The target is the methylaspartate mutase sigma subunit from Actinomycetes.

Target sequence: MAEMTGDRWSEIPAGQPFHRRMLNMTNEQAERPEKMAHGLVEKRPKPCAVLAGTPSDSHTWNLLFVQLLLEENGWDVHNLGACVQPTMLVDESLRAKPDLVVISTVNGHGAQDARQVIAALRAEPALAQVPVSLGGKLCVSEDRARDAVPGLLAAGFDAVLVGDTAVPDFQELLARVAAARYARRP

Starting minibinder sequence: SLREAVWNFIWDNPDASLEELAEFVISKAKYGEEEYYKQLIELSKKKNTDETERELLKVVFDVIRQN

A model of the two together, with the target as the first chain:
Amino acid sequence: MAEMTGDRWSEIPAGQPFHRRMLNMTNEQAERPEKMAHGLVEKRPKPCAVLAGTPSDSHTWNLLFVQLLLEENGWDVHNLGACVQPTMLVDESLRAKPDLVVISTVNGHGAQDARQVIAALRAEPALAQVPVSLGGKLCVSEDRARDAVPGLLAAGFDAVLVGDTAVPDFQELLARVAAARYARRP
Amino acid sequence: SLREAVWNFIWDNPDASLEELAEFVISKAKYGEEEYYKQLIELSKKKNTDETERELLKVVFDVIRQN
């Protein structure tokens, strides 16, 4: 099962490119030395996520379900709601400085909207290294969604969560991002 | 798990109403099904507003947390 050839979050040793890069990036962003008195030590112990729907998706209860998952895993959440345009997402992400941006869509047109969203996030230098996940109903069928995954990862998403394992995969992602922030605490 | 069932329901039924989501979640509850169902029935009689939507979501999340 090589779904994660662009799948950077599911396997510990095999297929390592993006999840390893993202974990290393998170560690570097955490700043290890004493200078971290302002960066890491002052940073709230809870990781923070920006959560948004895609520009053409007006559904809201999927976002609230994702917020529940985030909160029960110990995350603070900035839920921007449905129909979030890329400029608003960028502005709010610059303000919130999240540890993860979570995009959720259930209208079946998410792959095209998602490319627009990730392009905007990656074009902003202050956000270019922030992990970004995409999940939900990206296409009308699971097979088409799986076919879209490599292109979405190439566009800049760090995780694309589709299919029956999306919830445990998302929970694993949350744990890995959170752990990378504090990997050197002991 | 109930959370996986809810996610799969969302995936399979993206245009389902929030009421349908609540009914699905309550039907999978191991605890409190009867009381939650009564709440759903009362909410289904109300005008569909942002307030009613938040109340329906509260039922959904209460079931998930309790089960």

Nothing here has been measured: every structure and every effect on binding is a computed prediction.

## Variant 1: positions 57 and 61

With alanine in place of Leu57 and leucine in place of Phe61, the binder is predicted to be about on par with the starting design, which remains the current lead. Both positions lie in binder helix 4. Ala57 gives up target Trp61 and Leu64, while Leu61 keeps only target Leu68. The binder shifts on the target, but the contacts do not explain why these losses cost so little.

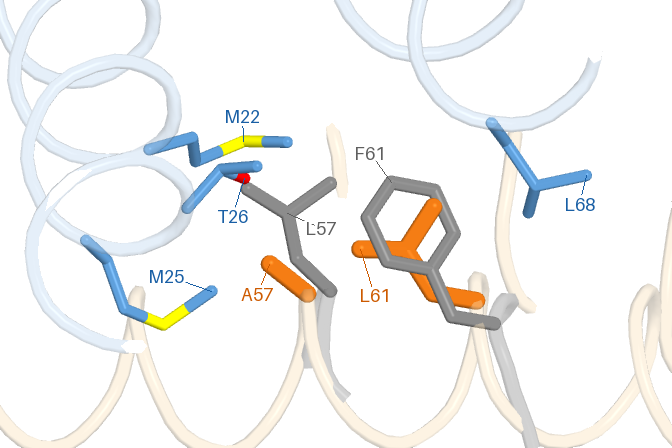
Leucine in place of Phe61 and alanine in place of Leu57, with old side chains gray, new ones orange, and target Met22, Met25, Thr26 and Leu68 blue. These views use one predicted model apiece and draw its polar contacts as dashes; some don't hold up in repeat predictions, and the text doesn't count them.

## Variant 2: positions 15 and 61

In the variant with glutamine in place of Asp15 and tyrosine in place of Phe61, predicted recognition is far poorer than in the current lead. In the lead, loop residue Asp15 hydrogen-bonds to target His59, and Phe61 rests against target Leu64 and Leu68. The variant cannot be placed reliably on the target, so its contacts are unknown.

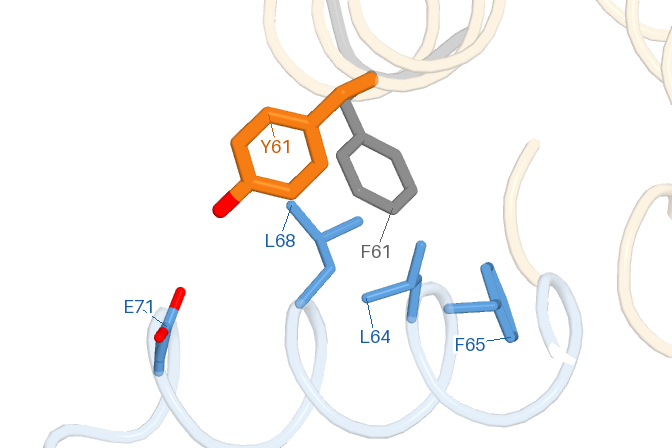
Tyrosine in place of Phe61, overlaid on the earlier pose beside target Leu64, Phe65, Leu68 and Glu71.

## Variant 3: positions 14 and 65

Per the model, binding moves downward with glutamine in place of Pro14 and leucine in place of Arg65. In the lead, Pro14 touches target Val106 and its backbone hydrogen-bonds to target His59, while Arg65 lies against target Leu68. No dependable arrangement emerges for the variant. Losing proline may loosen the binder's loop, though either substitution could be responsible.

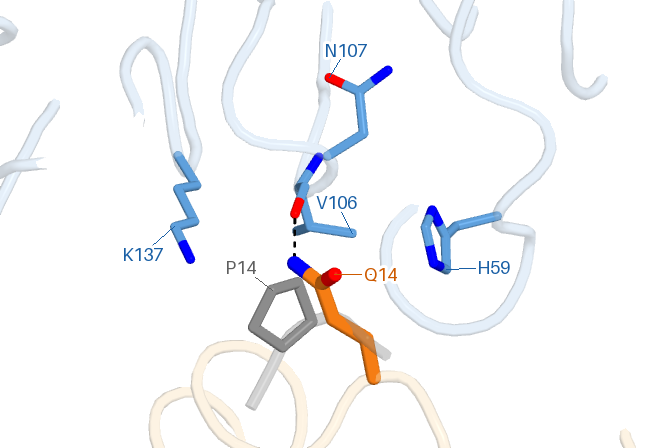
Glutamine in place of Pro14, near target His59, Val106, Asn107 and Lys137.

## Variant 4: positions 4 and 16

Glycine in place of Glu4, together with valine in place of Ala16, makes predicted binding much stronger. Ala16, in the binder's loop, only grazes target Trp61, whereas Val16 settles against it and adds a backbone hydrogen bond. Gly4 gives up the glutamate's contacts with target Val167 and Pro168. The binder shifts, bringing its Arg3 to target Val167, its Glu53 to target Trp61 and its Lys58 to target Leu68.

Better burial of the target tryptophan is a plausible cause, although neither substitution is tested alone. Both are carried forward in the new lead.

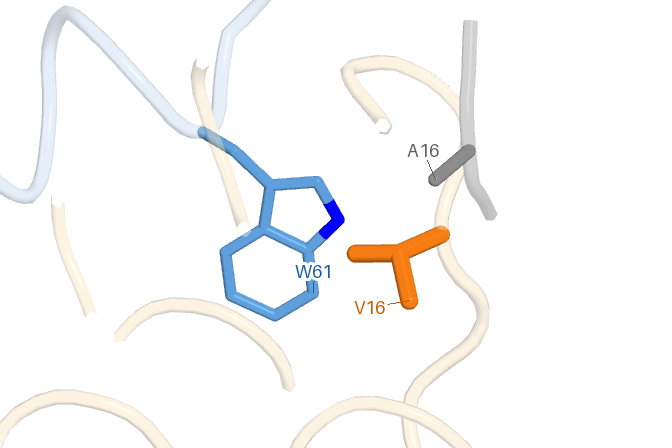
Valine in place of Ala16, beside target Trp61.

## Variant 5: positions 6 and 57

Leucine in place of Val6 and lysine in place of Leu57 are expected to make the binder far inferior to the current lead. Position 6 touches target Phe65 either way. In the lead's present pose, Leu57 spans target Trp61, Leu64, Phe65 and Leu68, of which Lys57 retains only Trp61 as the binder shifts. A charged amine is probably a poor match for this nonpolar patch.

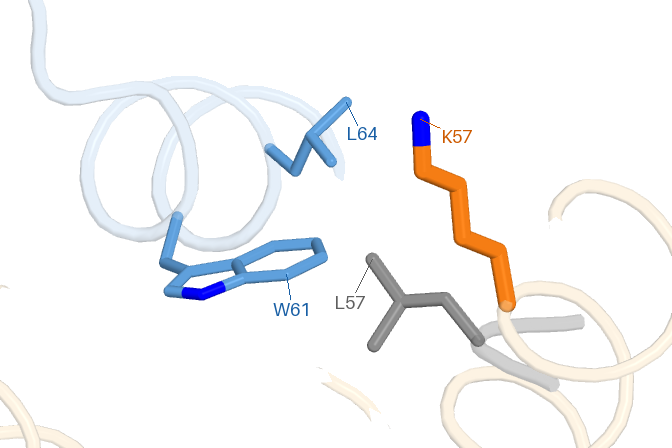
Lysine in place of Leu57, beside target Trp61 and Leu64.

## Variant 6: positions 1 and 61

With aspartate in place of both Ser1 and Phe61, modelled recognition is much poorer than in the current lead. Position 1 has no lasting target contact before or after. Phe61 covers target Phe65, Leu68, Leu69 and Glu72, whereas Asp61 loses that packing and sets a negative charge near the target glutamate. Lost hydrophobic contact and charge repulsion probably act together.

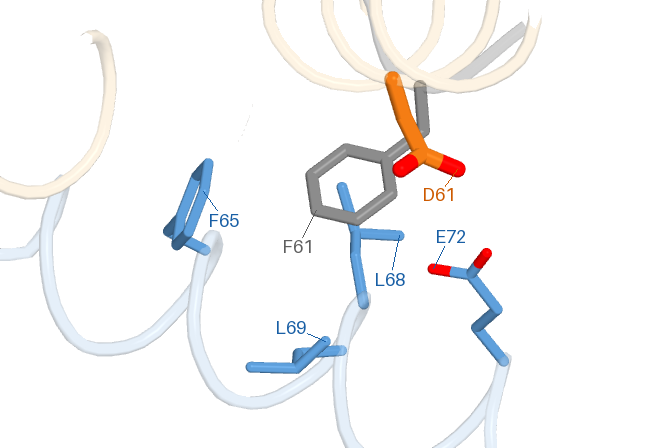
Aspartate in place of Phe61, with target Phe65, Leu68, Leu69 and Glu72.

## Variant 7: positions 1 and 57

Computed binding falls sharply with threonine in place of Ser1 and tyrosine in place of Leu57. Position 1 again stays off the interface. Of the leucine's broad patch, Tyr57 keeps only target Leu64. The binder moves, and its Glu53 parts from target Thr60 and Trp61. The bulky phenol ring seems unable to fit where leucine does.

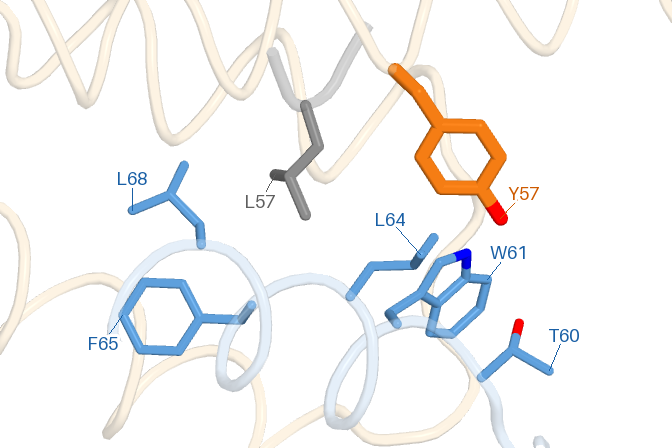
Tyrosine in place of Leu57, among target Thr60, Trp61, Leu64, Phe65 and Leu68.

## Variant 8: positions 3 and 10

Threonine in place of Arg3 and alanine in place of Ile10 make predicted binding much weaker. In the lead's helix 1, Arg3 forms a salt bridge with target Glu72 and touches target Val167, while Ile10 sits against target Trp61, Asn62 and Phe65. Shortening both presumably removes charge pairing and packing at once, but the variant's position is too uncertain to show this.

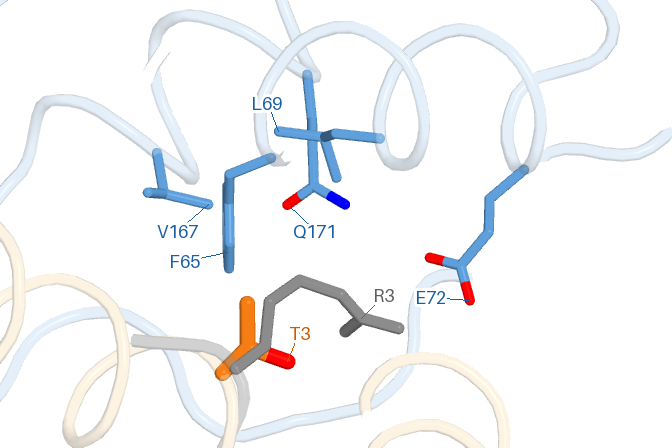
Threonine in place of Arg3, overlaid on the earlier pose near target Phe65, Leu69, Glu72 and Val167.

## Variant 9: positions 11 and 23

In terms of predicted binding, valine in place of Trp11 and aspartate in place of Glu23 make the binder far superior to the current lead. Val11, in helix 1, keeps the tryptophan's contacts with target Gly136 and Lys137 but no longer reaches target Val106. Position 23, in helix 2, has no stable target contact in either form.

A compact side chain may sit more easily against these target loops, but the contacts alone do not explain the gain. Both substitutions pass into the new lead.

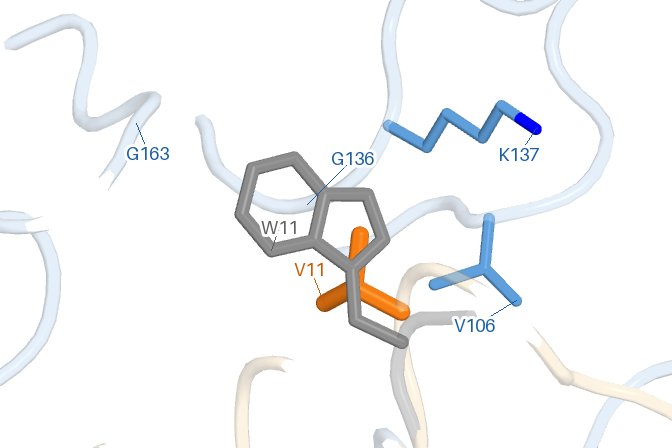
Valine in place of Trp11, near target Val106, Gly136, Lys137 and Gly163.

## Variant 10: positions 16 and 56

In the variant with lysine in place of Val16 and arginine in place of Leu56, predicted recognition is poorer than in the current lead. Both original residues lie against target Trp61. Lys16 only brushes it, Arg56 makes no lasting contact, and binder Glu53 also loses hold of it. Although cations can stack on aromatic rings, this ring appears to prefer aliphatic neighbors.

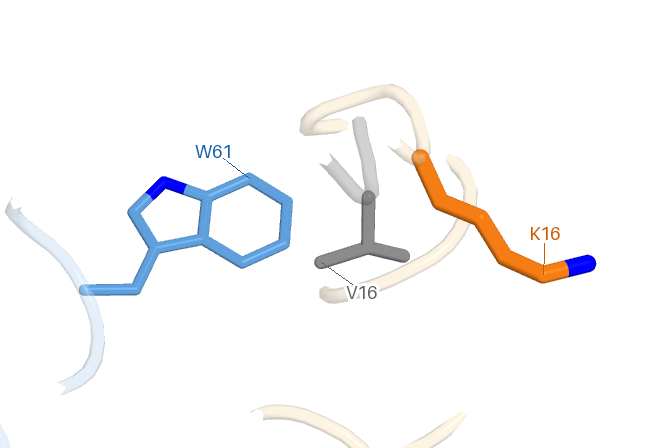
Lysine in place of Val16, beside target Trp61.

## Variant 11: positions 21 and 56

Per the model, binding declines with tyrosine in place of Leu21 and phenylalanine in place of Leu56. Both aromatic residues touch target Trp61, as the leucines do. However, the hydrogen bonds from binder Val16 to target Trp61 and from binder Glu53 to target Thr60 disappear. The larger rings may disturb the fit around the tryptophan even while staying in contact with it.

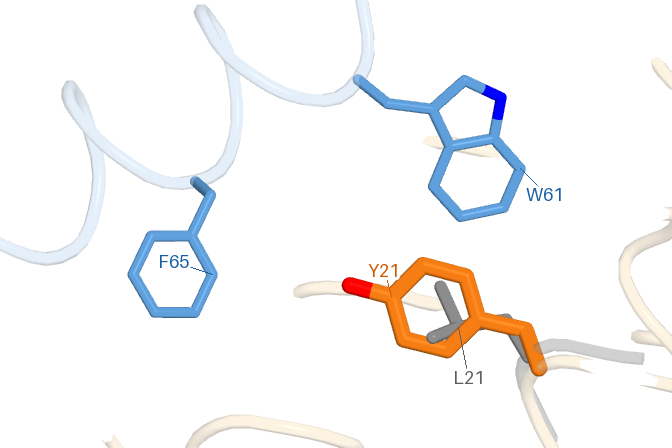
Tyrosine in place of Leu21, with target Trp61 and Phe65.

## Variant 12: positions 14 and 61

Tyrosine in place of Pro14 and tryptophan in place of Phe61 make modelled binding much weaker. The local contacts do not account for this: Trp61 of the binder keeps the phenylalanine's partners, and Tyr14 adds target Asn107 and a backbone hydrogen bond to target His59. The cost may lie elsewhere, since binder Asp15 loses its hydrogen bond to that histidine and binder Arg65 its salt bridge to target Glu72.

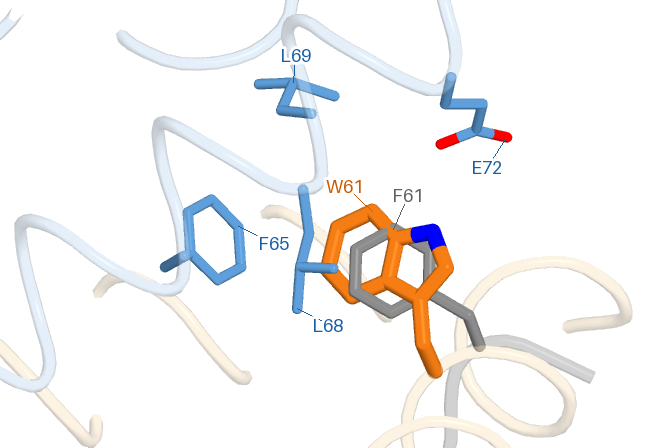
Tryptophan in place of Phe61, with target Phe65, Leu68, Leu69 and Glu72.

## Variant 13: positions 8 and 61

Isoleucine in place of Asn8 and leucine in place of Phe61 are predicted to leave the binder far inferior to the current lead. Ile8 turns a glancing contact with target Asp164 into a close one. Leu61 keeps target Leu68 but loses target Phe65, Leu69 and Glu72, and the pose changes.

The same leucine is tolerated in variant 1, where the phenylalanine it replaces covers less of the target. It may cost more in the present pose, or nonpolar Ile8 may be ill suited to an acidic neighbor.

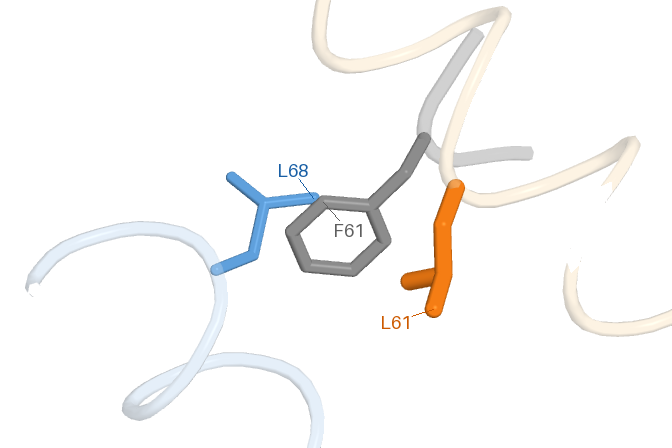
Leucine in place of Phe61, beside target Leu68.

## Variant 14: positions 7 and 53

With serine in place of Trp7 and leucine in place of Glu53, computed recognition is poorer than in the current lead. Trp7 reaches from helix 1 to target Asn62, Phe65, Val66 and Val167, of which serine retains only Phe65. Leu53 keeps target Trp61 and gains target Leu64, but cannot hydrogen-bond to target Thr60. The added packing apparently fails to offset the losses.

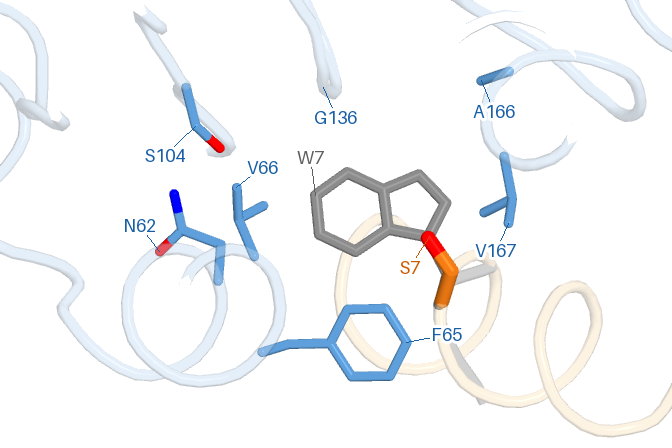
Serine in place of Trp7, near target Asn62, Phe65, Val66 and Val167.

## Variant 15: positions 10 and 16

Relative to the current lead, predicted binding drops steeply with tyrosine in place of Ile10 and asparagine in place of Val16. Tyr10 keeps target Trp61 and Asn62 but loses target Phe65. Asn16 retains neither the valine's packing against target Trp61 nor its backbone hydrogen bond. Both substitutions introduce polar groups where branched hydrocarbon side chains seem to fit better.

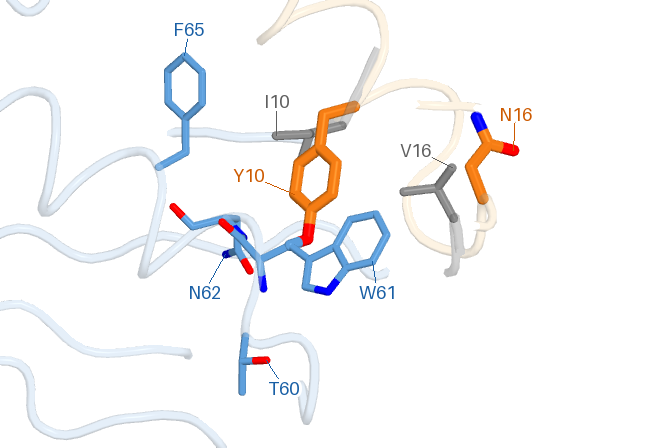
Tyrosine in place of Ile10 and asparagine in place of Val16, with target Thr60, Trp61, Asn62 and Phe65.

## Variant 16: positions 50 and 53

Valine in place of Asp50 and glutamine in place of Glu53, both in helix 4, make predicted binding stronger. Asp50 has no stable partner, whereas Val50 nestles among target Trp9, Ser10, Thr60 and Leu64 and forms a main-chain hydrogen bond with target Ile12. Gln53 preserves the hydrogen bond to target Thr60 and the contact with target Trp61, and adds target Leu64.

Exchanging the acids for neutral residues probably lets the interface extend toward the target's N-terminal segment, though their separate shares are unknown. This variant becomes the current lead.

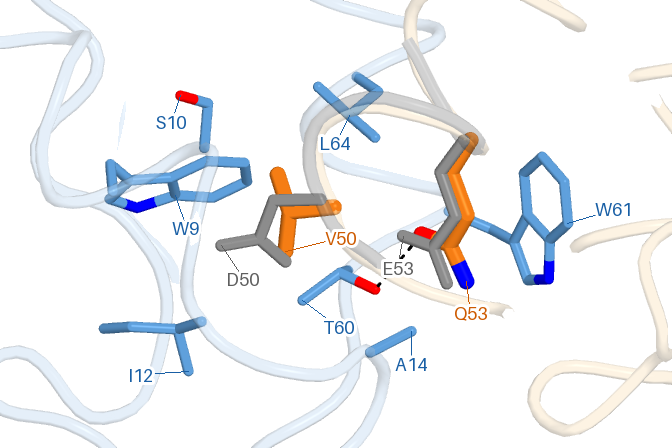
Glutamine in place of Glu53 and valine in place of Asp50, with target Trp9, Ser10, Ile12, Thr60, Trp61 and Leu64.

## Variant 17: positions 3 and 51

Histidine in place of Arg3 and asparagine in place of Glu51 are expected to leave binding about on par with the current lead, which is retained. His3 exchanges the salt bridge with target Glu72 for a hydrogen bond and loses target Val167. Asn51 only skims target Ser10, with which Glu51 has close contact and a main-chain hydrogen bond. These interactions appear to allow some latitude.

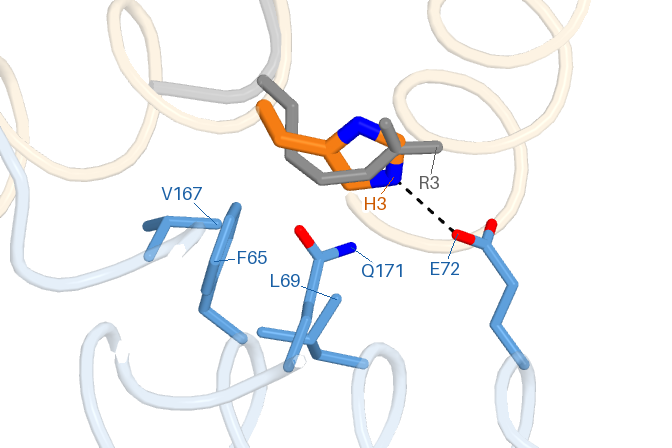
Histidine in place of Arg3, near target Phe65, Leu69, Glu72 and Val167.

## Variant 18: positions 10 and 14

In the variant with glutamate in place of Ile10 and isoleucine in place of Pro14, predicted recognition is far poorer than in the current lead. Glu10 keeps target Trp61 but loses target Asn62 and Phe65. Ile14 adds target Lys137 to the proline's contacts, yet nearby binder Val16 detaches from target Trp61. A charge in a largely nonpolar site, a less constrained loop, or both may be responsible.

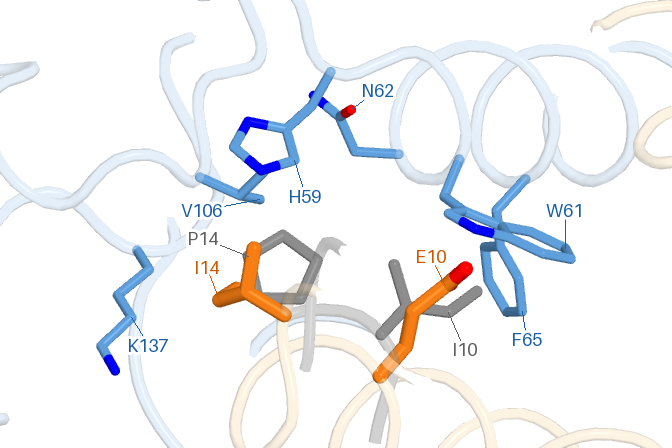
Isoleucine in place of Pro14 and glutamate in place of Ile10, with target His59, Trp61, Asn62, Phe65, Val106 and Lys137.

## What the target asks of a binder

The best design overall is variant 16, which has a confidently modelled interface and is predicted to bind far better than the start. It carries Gly4 and Val16 from variant 4, Val11 and Asp23 from variant 9, and its own Val50 and Gln53.

Final sequence: SLRGAVWNFIVDNPDVSLEELADFVISKAKYGEEEYYKQLIELSKKKNTVETQRELLKVVFDVIRQN

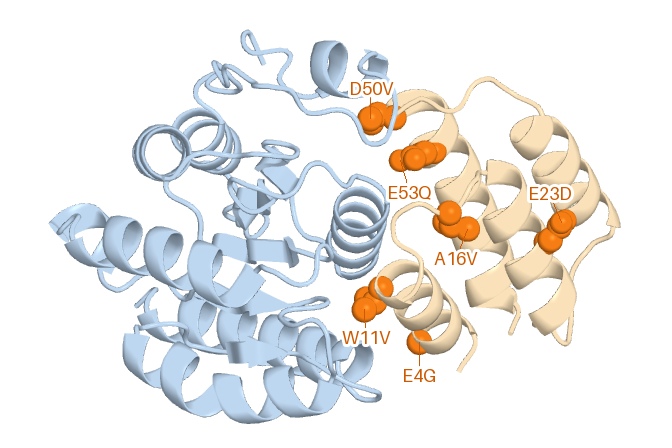
The final complex, with the target pale blue, the binder pale orange and side chains that differ from the start as orange spheres.

The predictions favor a closely fitted nonpolar face over the target helix bearing Trp61, Leu64, Phe65 and Leu68. Binder Ile10, Val16, Leu18, Leu21, Leu56 and Leu57 surround target Trp61 with aliphatic side chains, while binder Trp7 and Phe61 supply broad aromatic surfaces beside target Phe65. Compact valines are favored at binder position 11, against target Gly136 and Lys137, and at position 50, near target Trp9.

Around this core, the favored design keeps Pro14 in its loop and offers specific polar partners: Asp15 for target His59, Gln53 for target Thr60, and Arg3 and Arg65 for target Glu72, with histidine tolerated at position 3.

Because substitutions come in pairs, preferences at single positions remain inferences. With that caution, the predictions disfavor charge at binder positions 10, 16, 56, 57 and 61, larger aromatic residues at 10, 21, 56, 57 and 61, and small residues at 7 and 10.